# An antibody Fv against a Bacillales immunity protein

Our starting design is an antibody Fv that sits across a helix and the neighbouring strands of its target, an Immunity protein 35 domain-containing protein from Bacillales.

The target: MTRAEYENKIKELGIDLEELNIVIGRKTNVPFSTGCYFEGDNWILYNVDERQNFSIIERGNENQIFKFLYMITMGKIGR

The starting design: VH: QVQLVQSGAEVKKPGASVKVSCKAFGYISKSSFIHWVRQAPGQGLEWVGWIFAVIGVKNYAQKFQGRVTMTRDTSISTAYMELSRLRSDDTAVYYCARFIFLKNSKIIWGQGTMVTVSS VL: DIQMTQSPSSVSASVGDRVTIACRASESIEDDLNWYQQRPGKAPQLLIYATDNRESGVPSRFSGSGSGTDFTLTINSLQPEDFATYYCQQIFGPIGTFGGGTKLEIK

Modelled complex:
């Protein structure tokens, strides 16, 4: 799943990423955020917990990381 | 190296609830999903759902929506599956299994928990 | 939910035979298909992941093939220890579902 495919699917489903605390393309320190950004040769998927501890969940290519983010997104909405 | 150890067998009456635990021993990747799968006597494997351990987000099979709750306690490396409003056809062995996302290999299964629902 | 149709439901075969088991998805799952072996009284064990990759320690007589919606597991030169039930599972997207299983009986 490319970034464009993910974003199109989210729009098609009427999902508000800000309500889900999902951040694409940058880091954040906002508690309860899940996000991804590109650094070096990889996309990086991360989580920020309630105490603002940043942790990397996975590194991978665009297709891998946006597929993972899609599974997390579907988990957040319960589908 | 990695082991999943489940709670012991349970006998329940119709209408009750059951909560099965699945404790992980050894290294658990931050990409780990815990799946729950059941098998009624003499029947096939049936996927119940998954929980993503790091965040606690979850997804359930449509058949179990409204009756199943999956949780986890990261401080003790334990996942839980609770099934409510039990009926006789919920009698099964319930397995937890650890999947690492994008690494479809190295799936680790718990030993199974027999849940018997009888009047 | 993606439905998985597995066939046959059972097969009887002799030691040394070649056995083929089929699994069909209700929609494309790319190559996100696993095969499991389950011996009586035991948890399932992974045989094949991502359609055609053998898990570590799985004998080379087990092979997988297919793509999209149609997948097969082949056991060449059946051995006595291959008596078990075999399941396919799709792990495409946020839902995981199993085929109905194939019981392999040694005759």
């Amino acid at each position: 799943m490319t970034r464009a495919e993910y974003e199109n699917k989210i729009k098609e489903l009427g999902i508000d990423l800000e309500e889900l605390n999902i951040v694409i393309g940058r880091k954040t320190n906002v508690p309860f955020s899940t996000g991804c950004y590109f650094e070096g040769d990889n996309w990086i998927l991360y989580n920020v917990d309630e105490r603002q501890n940043f942790s990397i969940i996975e590194r991978g290519n665009e297709n891998q990381i946006f597929k993972f983010l899609y599974m997390i997104t579907m988990g957040k909405i319960g589908r | 190296q990695v082991q999943l150890v489940q709670s012991g067998a349970e006998v329940k009456k119709p209408g009750a609830s059951v909560k099965v635990s699945c404790k992980a021993f050894g290294y658990i990747s931050k990409s780990s999903f815990i799946h729950w799968v059941r098998q009624a006597p003499g029947q096939g494997l049936e996927w119940v759902g998954w929980i993503f351990a790091v965040i606690g987000v979850k997804n359930y099979a449509q058949k179990f929506q409204g009756r199943v709750t999956m949780t986890r306690d990261t401080s003790i490396s334990t996942a839980y599956m609770e099934l409510s409003r039990l009926r006789s056809d919920d009698t099964a062995v319930y397995y937890c299994a650890r999947f690492i996302f994008l690494k479809n290999s190295k799936i680790i299964w718990g030993q199974g928990t027999m849940v018997t629902v009888s009047s | 939910d993606i439905q998985m149709t597995q066939s046959p439901s059972s097969v009887s075969a002799s030691v040394g035979d070649r056995v083929t088991i089929a699994c069909r998805a209700s929609e494309s799952i790319e190559d996100d298909l696993n095969w499991y072996q389950q011996r009586p009284g035991k948890a399932p064990q992974l045989l094949i992941y991502a359609t055609d990759n053998r898990e570590s320690g799985v004998p080379s007589r087990f092979s997988g093939s297919g793509s999209g919606t149609d997948f097969t597991l082949t056991i060449n030169s059946l051995q006595p220890e291959d008596f078990a039930t075999y399941y396919c599972q799709q792990i495409f997207g946020p839902i995981g579902t199993f085929g109905g299983g194939t019981k392999l009986e040694i005759k």

Nothing here has been made or tested; structures and binding effects alike are predictions. Numbering is sequential along each chain. Antibody residues are labelled heavy or light, and all others are the target's.

Heavy Phe33, Trp50, Phe52 and Phe101 surround the helix's hydrophobic patch of Phe68, Met71 and Ile72. Nearby, heavy Ser31 hydrogen-bonds to Glu58, and light Asp32 forms a salt bridge with Lys67. We compare each design with its parent, the best so far.

## Heavy V54Y and light G93E

Once these mutations are in, predicted affinity is about unchanged. Heavy Val54 only grazes Asn47 and Ile57, whereas tyrosine rests on both and hydrogen-bonds to Ser55. Light position 93 merely brushes Met71 either way. The added contacts bring no net gain, so we keep the parent.

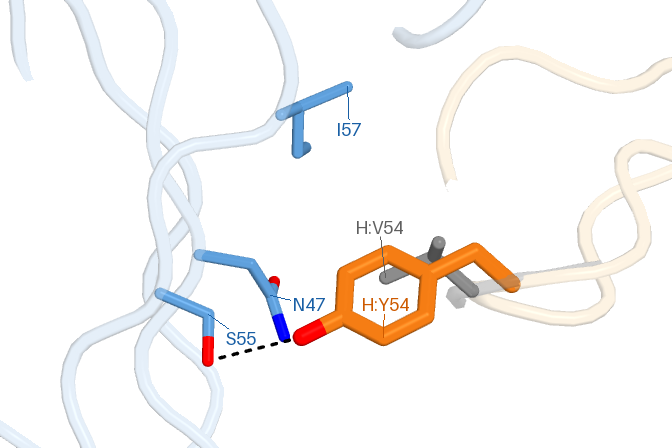
Heavy V54Y, old side chain gray and new orange, with the target's Asn47, Ser55 and Ile57 in blue. Only one of the repeated predictions is pictured each time, with dashes for its possible hydrogen bonds; the discussion ignores those that don't recur across predictions.

## Light P94A and G96Y

This design, set against the parent, is a stronger predicted binder. In CDR-L3, light Ala94 keeps proline's contact with Met74, while light Tyr96 reaches Met71 where glycine had no steady partner. Covering that methionine plausibly helps, though neither mutation is tested alone. Both carry forward.

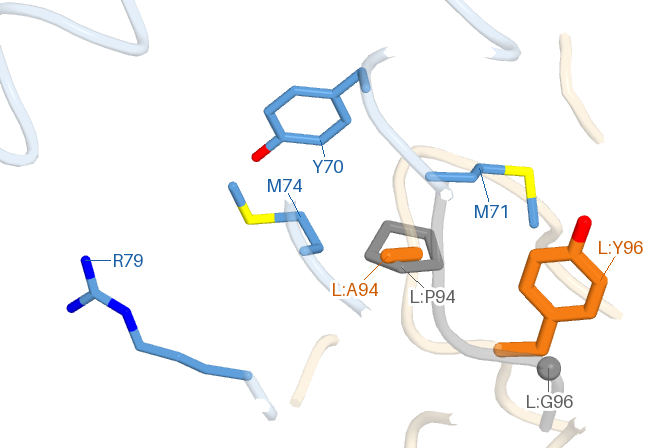
Light P94A and G96Y with target Tyr70, Met71, Met74 and Arg79.

## Heavy W50M and light G93E

The predicted effect on affinity is strongly detrimental. Heavy Trp50 lies against Met71, but its smaller, flexible replacement hardly reaches it, and heavy Phe33 loses Met71 too. Light Glu93 stays peripheral. Poorer packing around Met71 may outweigh the contacts gained elsewhere.

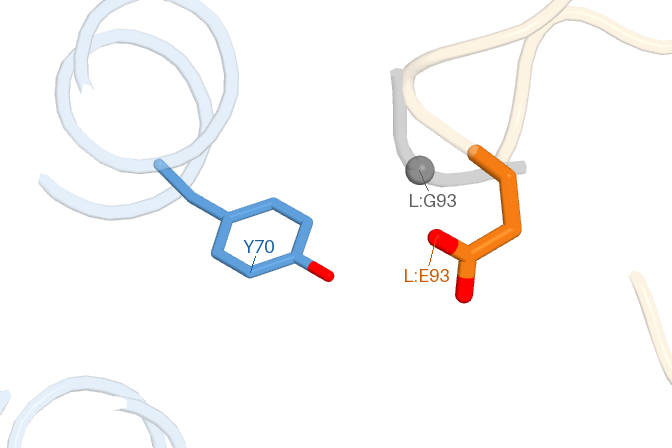
Light G93E with target Tyr70.

## Heavy F33W and F101R

Introduced into the parent, these mutations produce a predicted loss in binding. Heavy Trp33 keeps Phe68 and Met71 and adds Ile72. Heavy Arg101, however, trades packing against Lys67, Phe68 and Met71 for a backbone hydrogen bond to Gln64. A positive charge probably suits this greasy, lysine-flanked spot poorly.

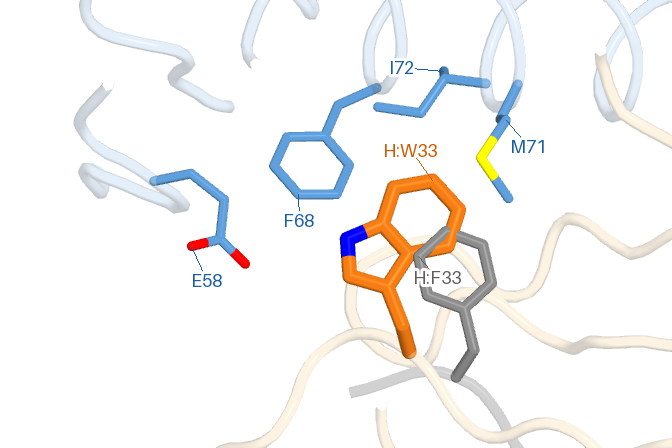
Heavy F33W with target Glu58, Phe68, Met71 and Ile72.

## Heavy F33L and L102S

We mark this one as probably a worse binder, by prediction. Heavy Leu33 still meets Phe68 and Met71, but without a ring. Heavy Ser102 exchanges leucine's packing against Glu58 and Gln64 for a backbone hydrogen bond to Glu58. Both smaller side chains may bury less surface.

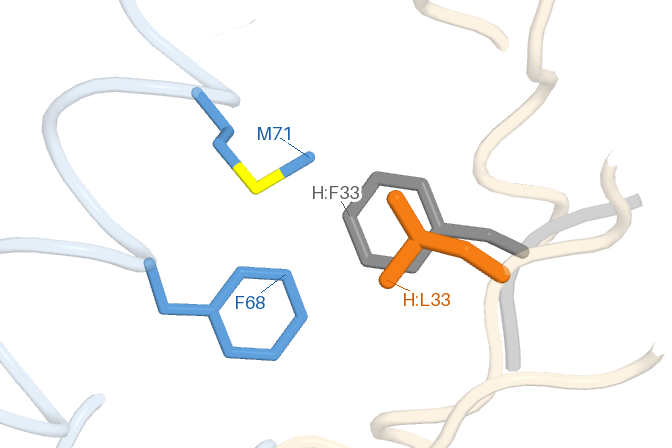
Heavy F33L with target Phe68 and Met71.

## Heavy S31T and V57G

With these mutations in place, expected affinity is much lower. Heavy Thr31 stays against Glu58 and Phe68 but loses serine's hydrogen bond. Heavy Gly57 has no side chain to replace valine against Gly75 and Lys76. Either loss could matter.

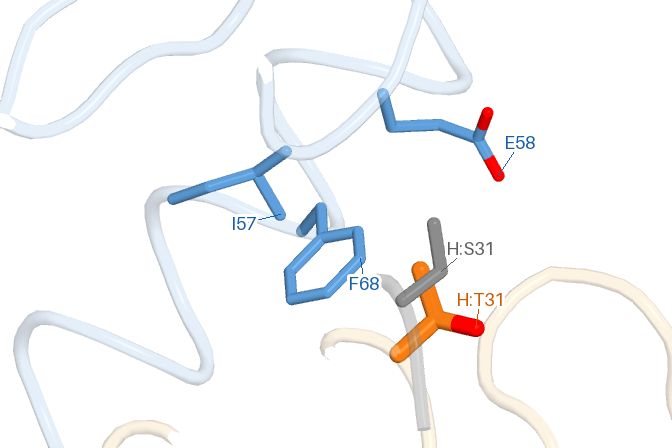
Heavy S31T with target Ile57, Glu58 and Phe68.

## Heavy F101Y and light A94V

Compared with the parent, this design is modelled as a roughly equivalent binder. Heavy Tyr101 preserves the ring's contacts and adds hydrogen bonds to the backbone of Gln64 and Phe68, while light Val94 adds Tyr70. The salt bridge from light Asp32 to Lys67 disappears, perhaps offsetting those gains. The parent stays.

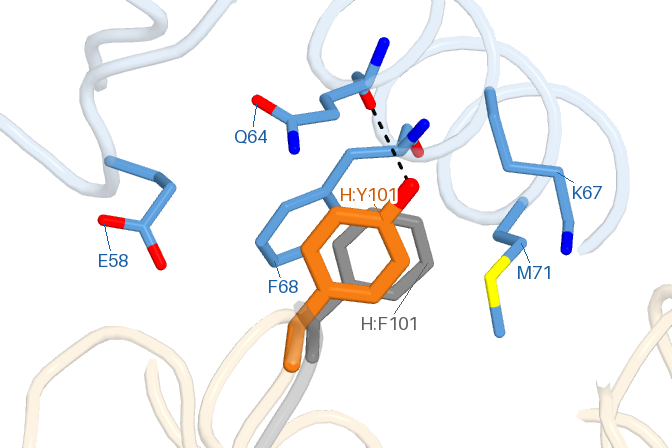
Heavy F101Y with target Gln64, Lys67, Phe68 and Met71.

## Heavy S31Y and F33H

The computed effect on affinity is detrimental. Heavy Tyr31 leaves Glu58 and Phe68 for Ile56. Heavy His33 takes over hydrogen bonding to Glu58 but gives up Met71, and the Lys67 salt bridge goes too. Restoring that hydrogen bond seems insufficient.

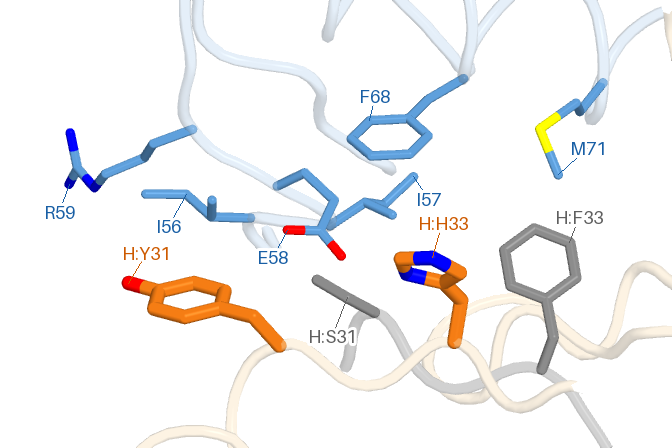
Heavy S31Y and F33H with target Ile56, Glu58, Phe68 and Met71.

## Heavy F52R and light A94P

Placed in the parent, this pair produces a large predicted loss in binding. Heavy Arg52 keeps Ile57 and Ile72 but loses Phe68, and the Glu58 hydrogen bond and Lys67 salt bridge vanish. Light Pro94, a reversion, still meets Met74. Charge within the hydrophobic patch is a plausible cause.

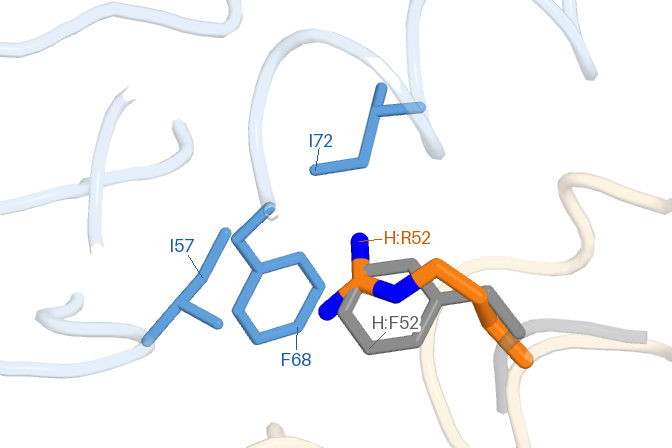
Heavy F52R with target Ile57, Phe68 and Ile72.

## Heavy F33A and I55T

The prediction here reads: probably a far worse binder. Heavy Ala33 no longer reaches Phe68 or Met71. Heavy Thr55 surrenders isoleucine's packing against Thr34, Asn47 and Ile72. Together they appear to strip away too much hydrophobic contact.

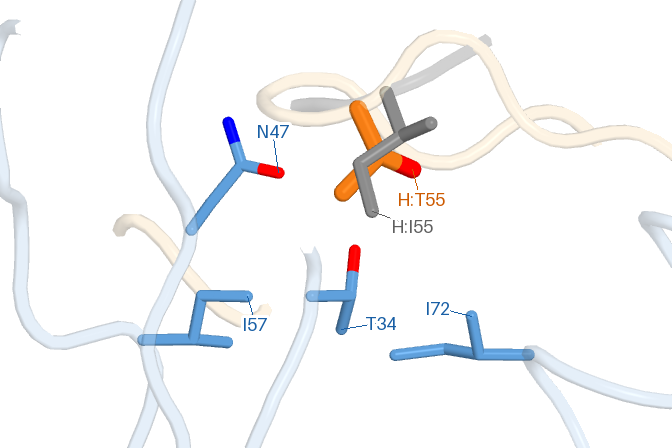
Heavy I55T with target Thr34, Asn47, Ile57 and Ile72.

## Heavy F33R and light A94S

Once these are in the sequence, modelled affinity falls sharply. Heavy Arg33 holds Met71 but lets go of Phe68, while light Ser94 retains Met74. Replacing a central ring with a charge again looks costly, although the polar serine may contribute.

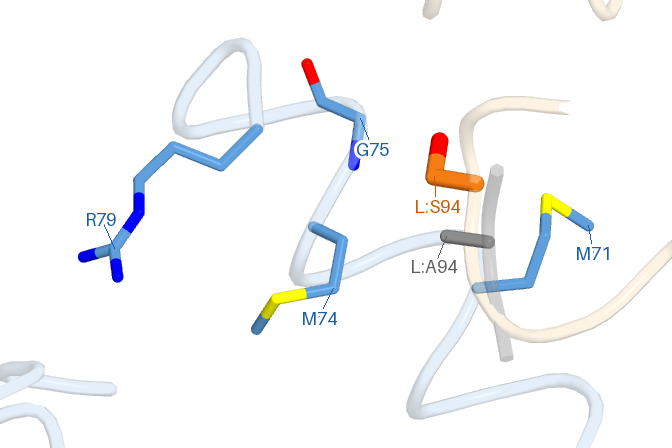
Light A94S with target Met71, Met74, Gly75 and Arg79.

## Heavy K30Q and S31T

Set against the parent, this design is a weaker predicted binder. Heavy Lys30 only skims the strand from Ser55 to Ile57, and glutamine makes no lasting contact. Heavy Thr31 shifts from Glu58 and Phe68 to Ile57. Both designs carrying this threonine lose the Glu58 hydrogen bond, suggesting its extra methyl interferes.

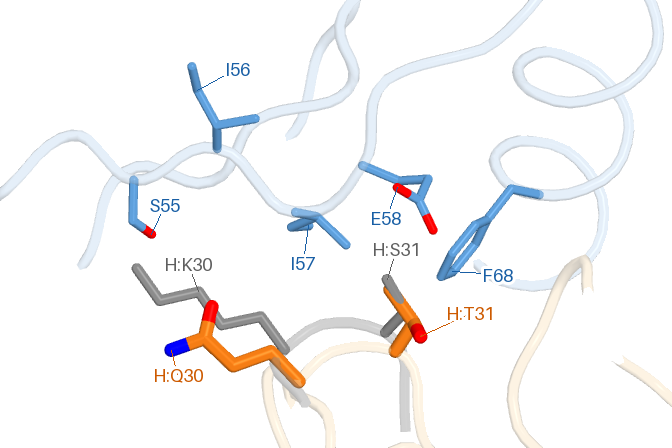
Heavy K30Q and S31T with target Ser55, Ile57, Glu58 and Phe68.

## Heavy V57I and light I95P

The expected effect on affinity is severely detrimental. Heavy Ile57 keeps Gly75 and Lys76 and adds Ile72. Light Pro95 loses a faint contact with Arg79, and neighbouring light Ala94 comes off Met74. Proline's constrained backbone may distort CDR-L3.

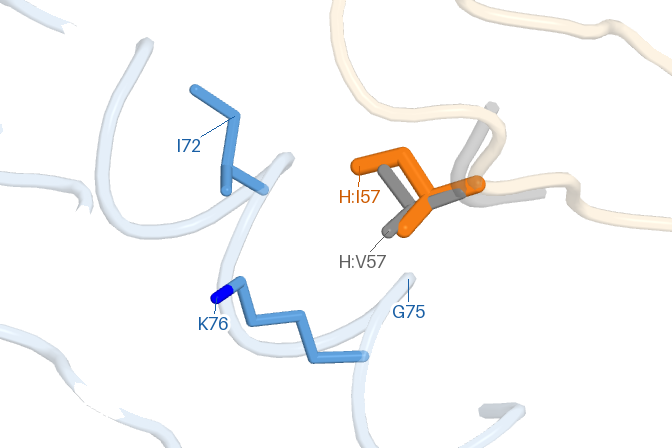
Heavy V57I with target Ile72, Gly75 and Lys76.

## Heavy K30E and V57I

Introduced into the parent, these produce essentially no change in predicted binding. Heavy position 30 remains marginal despite its reversed charge, and heavy Ile57 meets Gly75 but not Lys76. Isoleucine's apparent tolerance here points toward light Pro95 as the previous design's problem. We keep the parent.

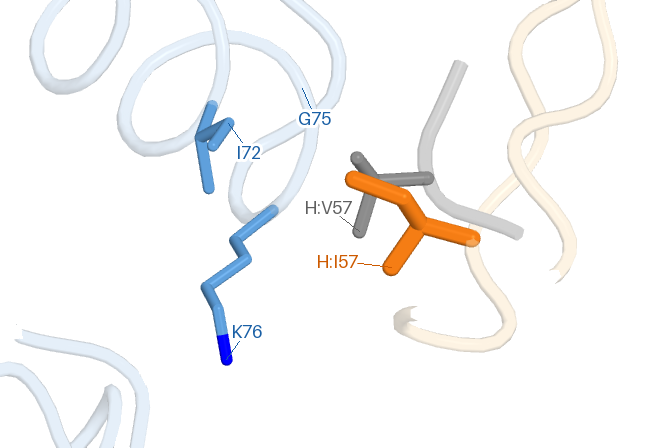
Heavy V57I beside target Ile72, Gly75 and Lys76.

## Heavy V54Y and I55L

We mark this design as probably a better binder, by prediction. Heavy Tyr54 covers Asn47 and Ile57, where valine met only Asn47. Heavy Leu55 keeps Asn47 and Ile72 but releases Thr34. The same tyrosine gave no net gain earlier, so the benefit may depend on leucine or the different light chain. This becomes the parent.

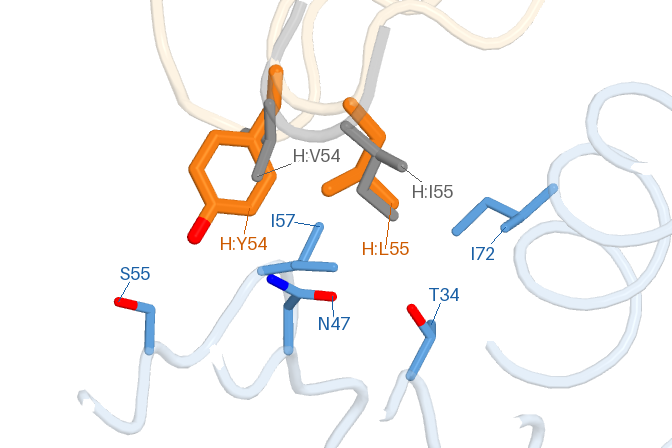
Heavy V54Y and I55L with target Thr34, Asn47, Ile57 and Ile72.

## Heavy V57H and K58S

With these mutations in, computed affinity is about the same. Heavy His57 lies against Gly75 and Lys76 as valine does, and heavy Ser58, like lysine, scarcely reaches Gly75 and Gly78. Heavy Trp50 gains Gly75 while heavy Leu55 loses Ile72, possibly an even exchange. Neither mutation is kept.

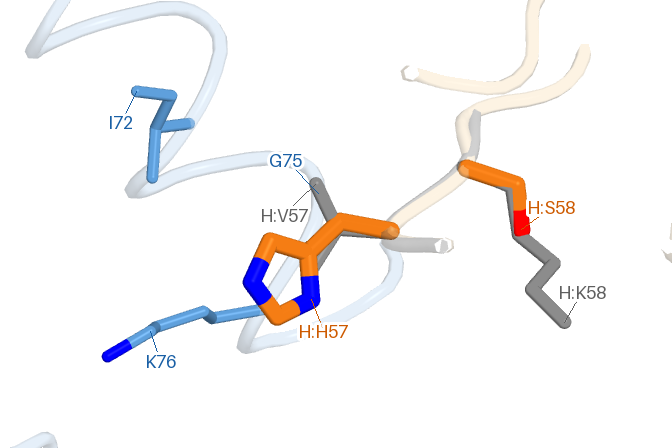
Heavy V57H and K58S with target Ile72, Gly75 and Lys76.

## Heavy Y54R and L55N

Beside the parent, this design is predicted to bind far more weakly. Heavy Arg54 retains Ile57, but both positions lose Asn47, and heavy Asn55 only brushes Ile72. This surface between strands and helix seems to prefer nonpolar bulk.

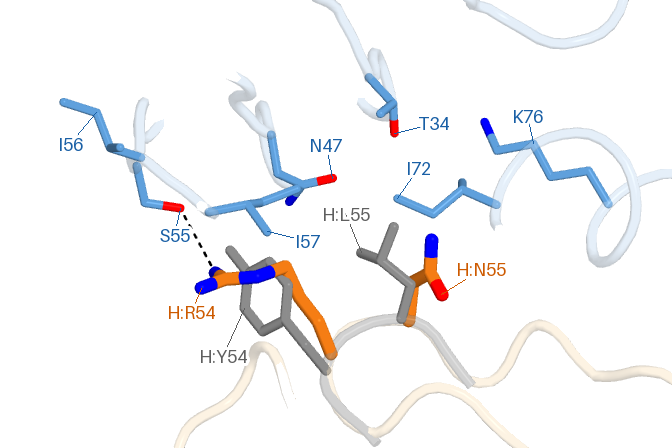
Heavy Y54R and L55N with target Asn47, Ile57 and Ile72.

## What this target wants

The best design overall carries light P94A and G96Y with heavy V54Y and I55L. Its interface is confidently modelled, and it is predicted to bind better than the start.

Its sequence: VH: QVQLVQSGAEVKKPGASVKVSCKAFGYISKSSFIHWVRQAPGQGLEWVGWIFAYLGVKNYAQKFQGRVTMTRDTSISTAYMELSRLRSDDTAVYYCARFIFLKNSKIIWGQGTMVTVSS VL: DIQMTQSPSSVSASVGDRVTIACRASESIEDDLNWYQQRPGKAPQLLIYATDNRESGVPSRFSGSGSGTDFTLTINSLQPEDFATYYCQQIFGAIYTFGGGTKLEIK

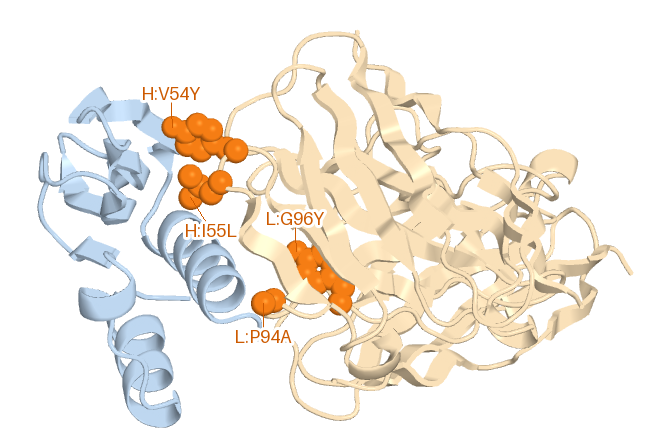
The whole final complex, target pale blue and binder pale orange, with side chains that differ from the start as orange spheres.

The predictions favor aromatic rings around Phe68, Met71 and Ile72: heavy Phe33, Trp50 and Phe52, phenylalanine or tyrosine at heavy 101, and light Tyr96 alongside light Ala94. Toward the strands, they favor heavy Tyr54 paired with heavy Leu55. At the rim, they favor small heavy Ser31 bonding to Glu58, acidic light Asp32 facing Lys67, and a side chain at heavy 57 against Gly75, where valine, isoleucine and histidine can all serve.

Because the mutations come in pairs, individual blame remains an inference. Still, the predictions argue against arginine in the aromatic cluster, shrinking its rings, small polar residues at heavy 55, glycine at heavy 57 and proline at light 95.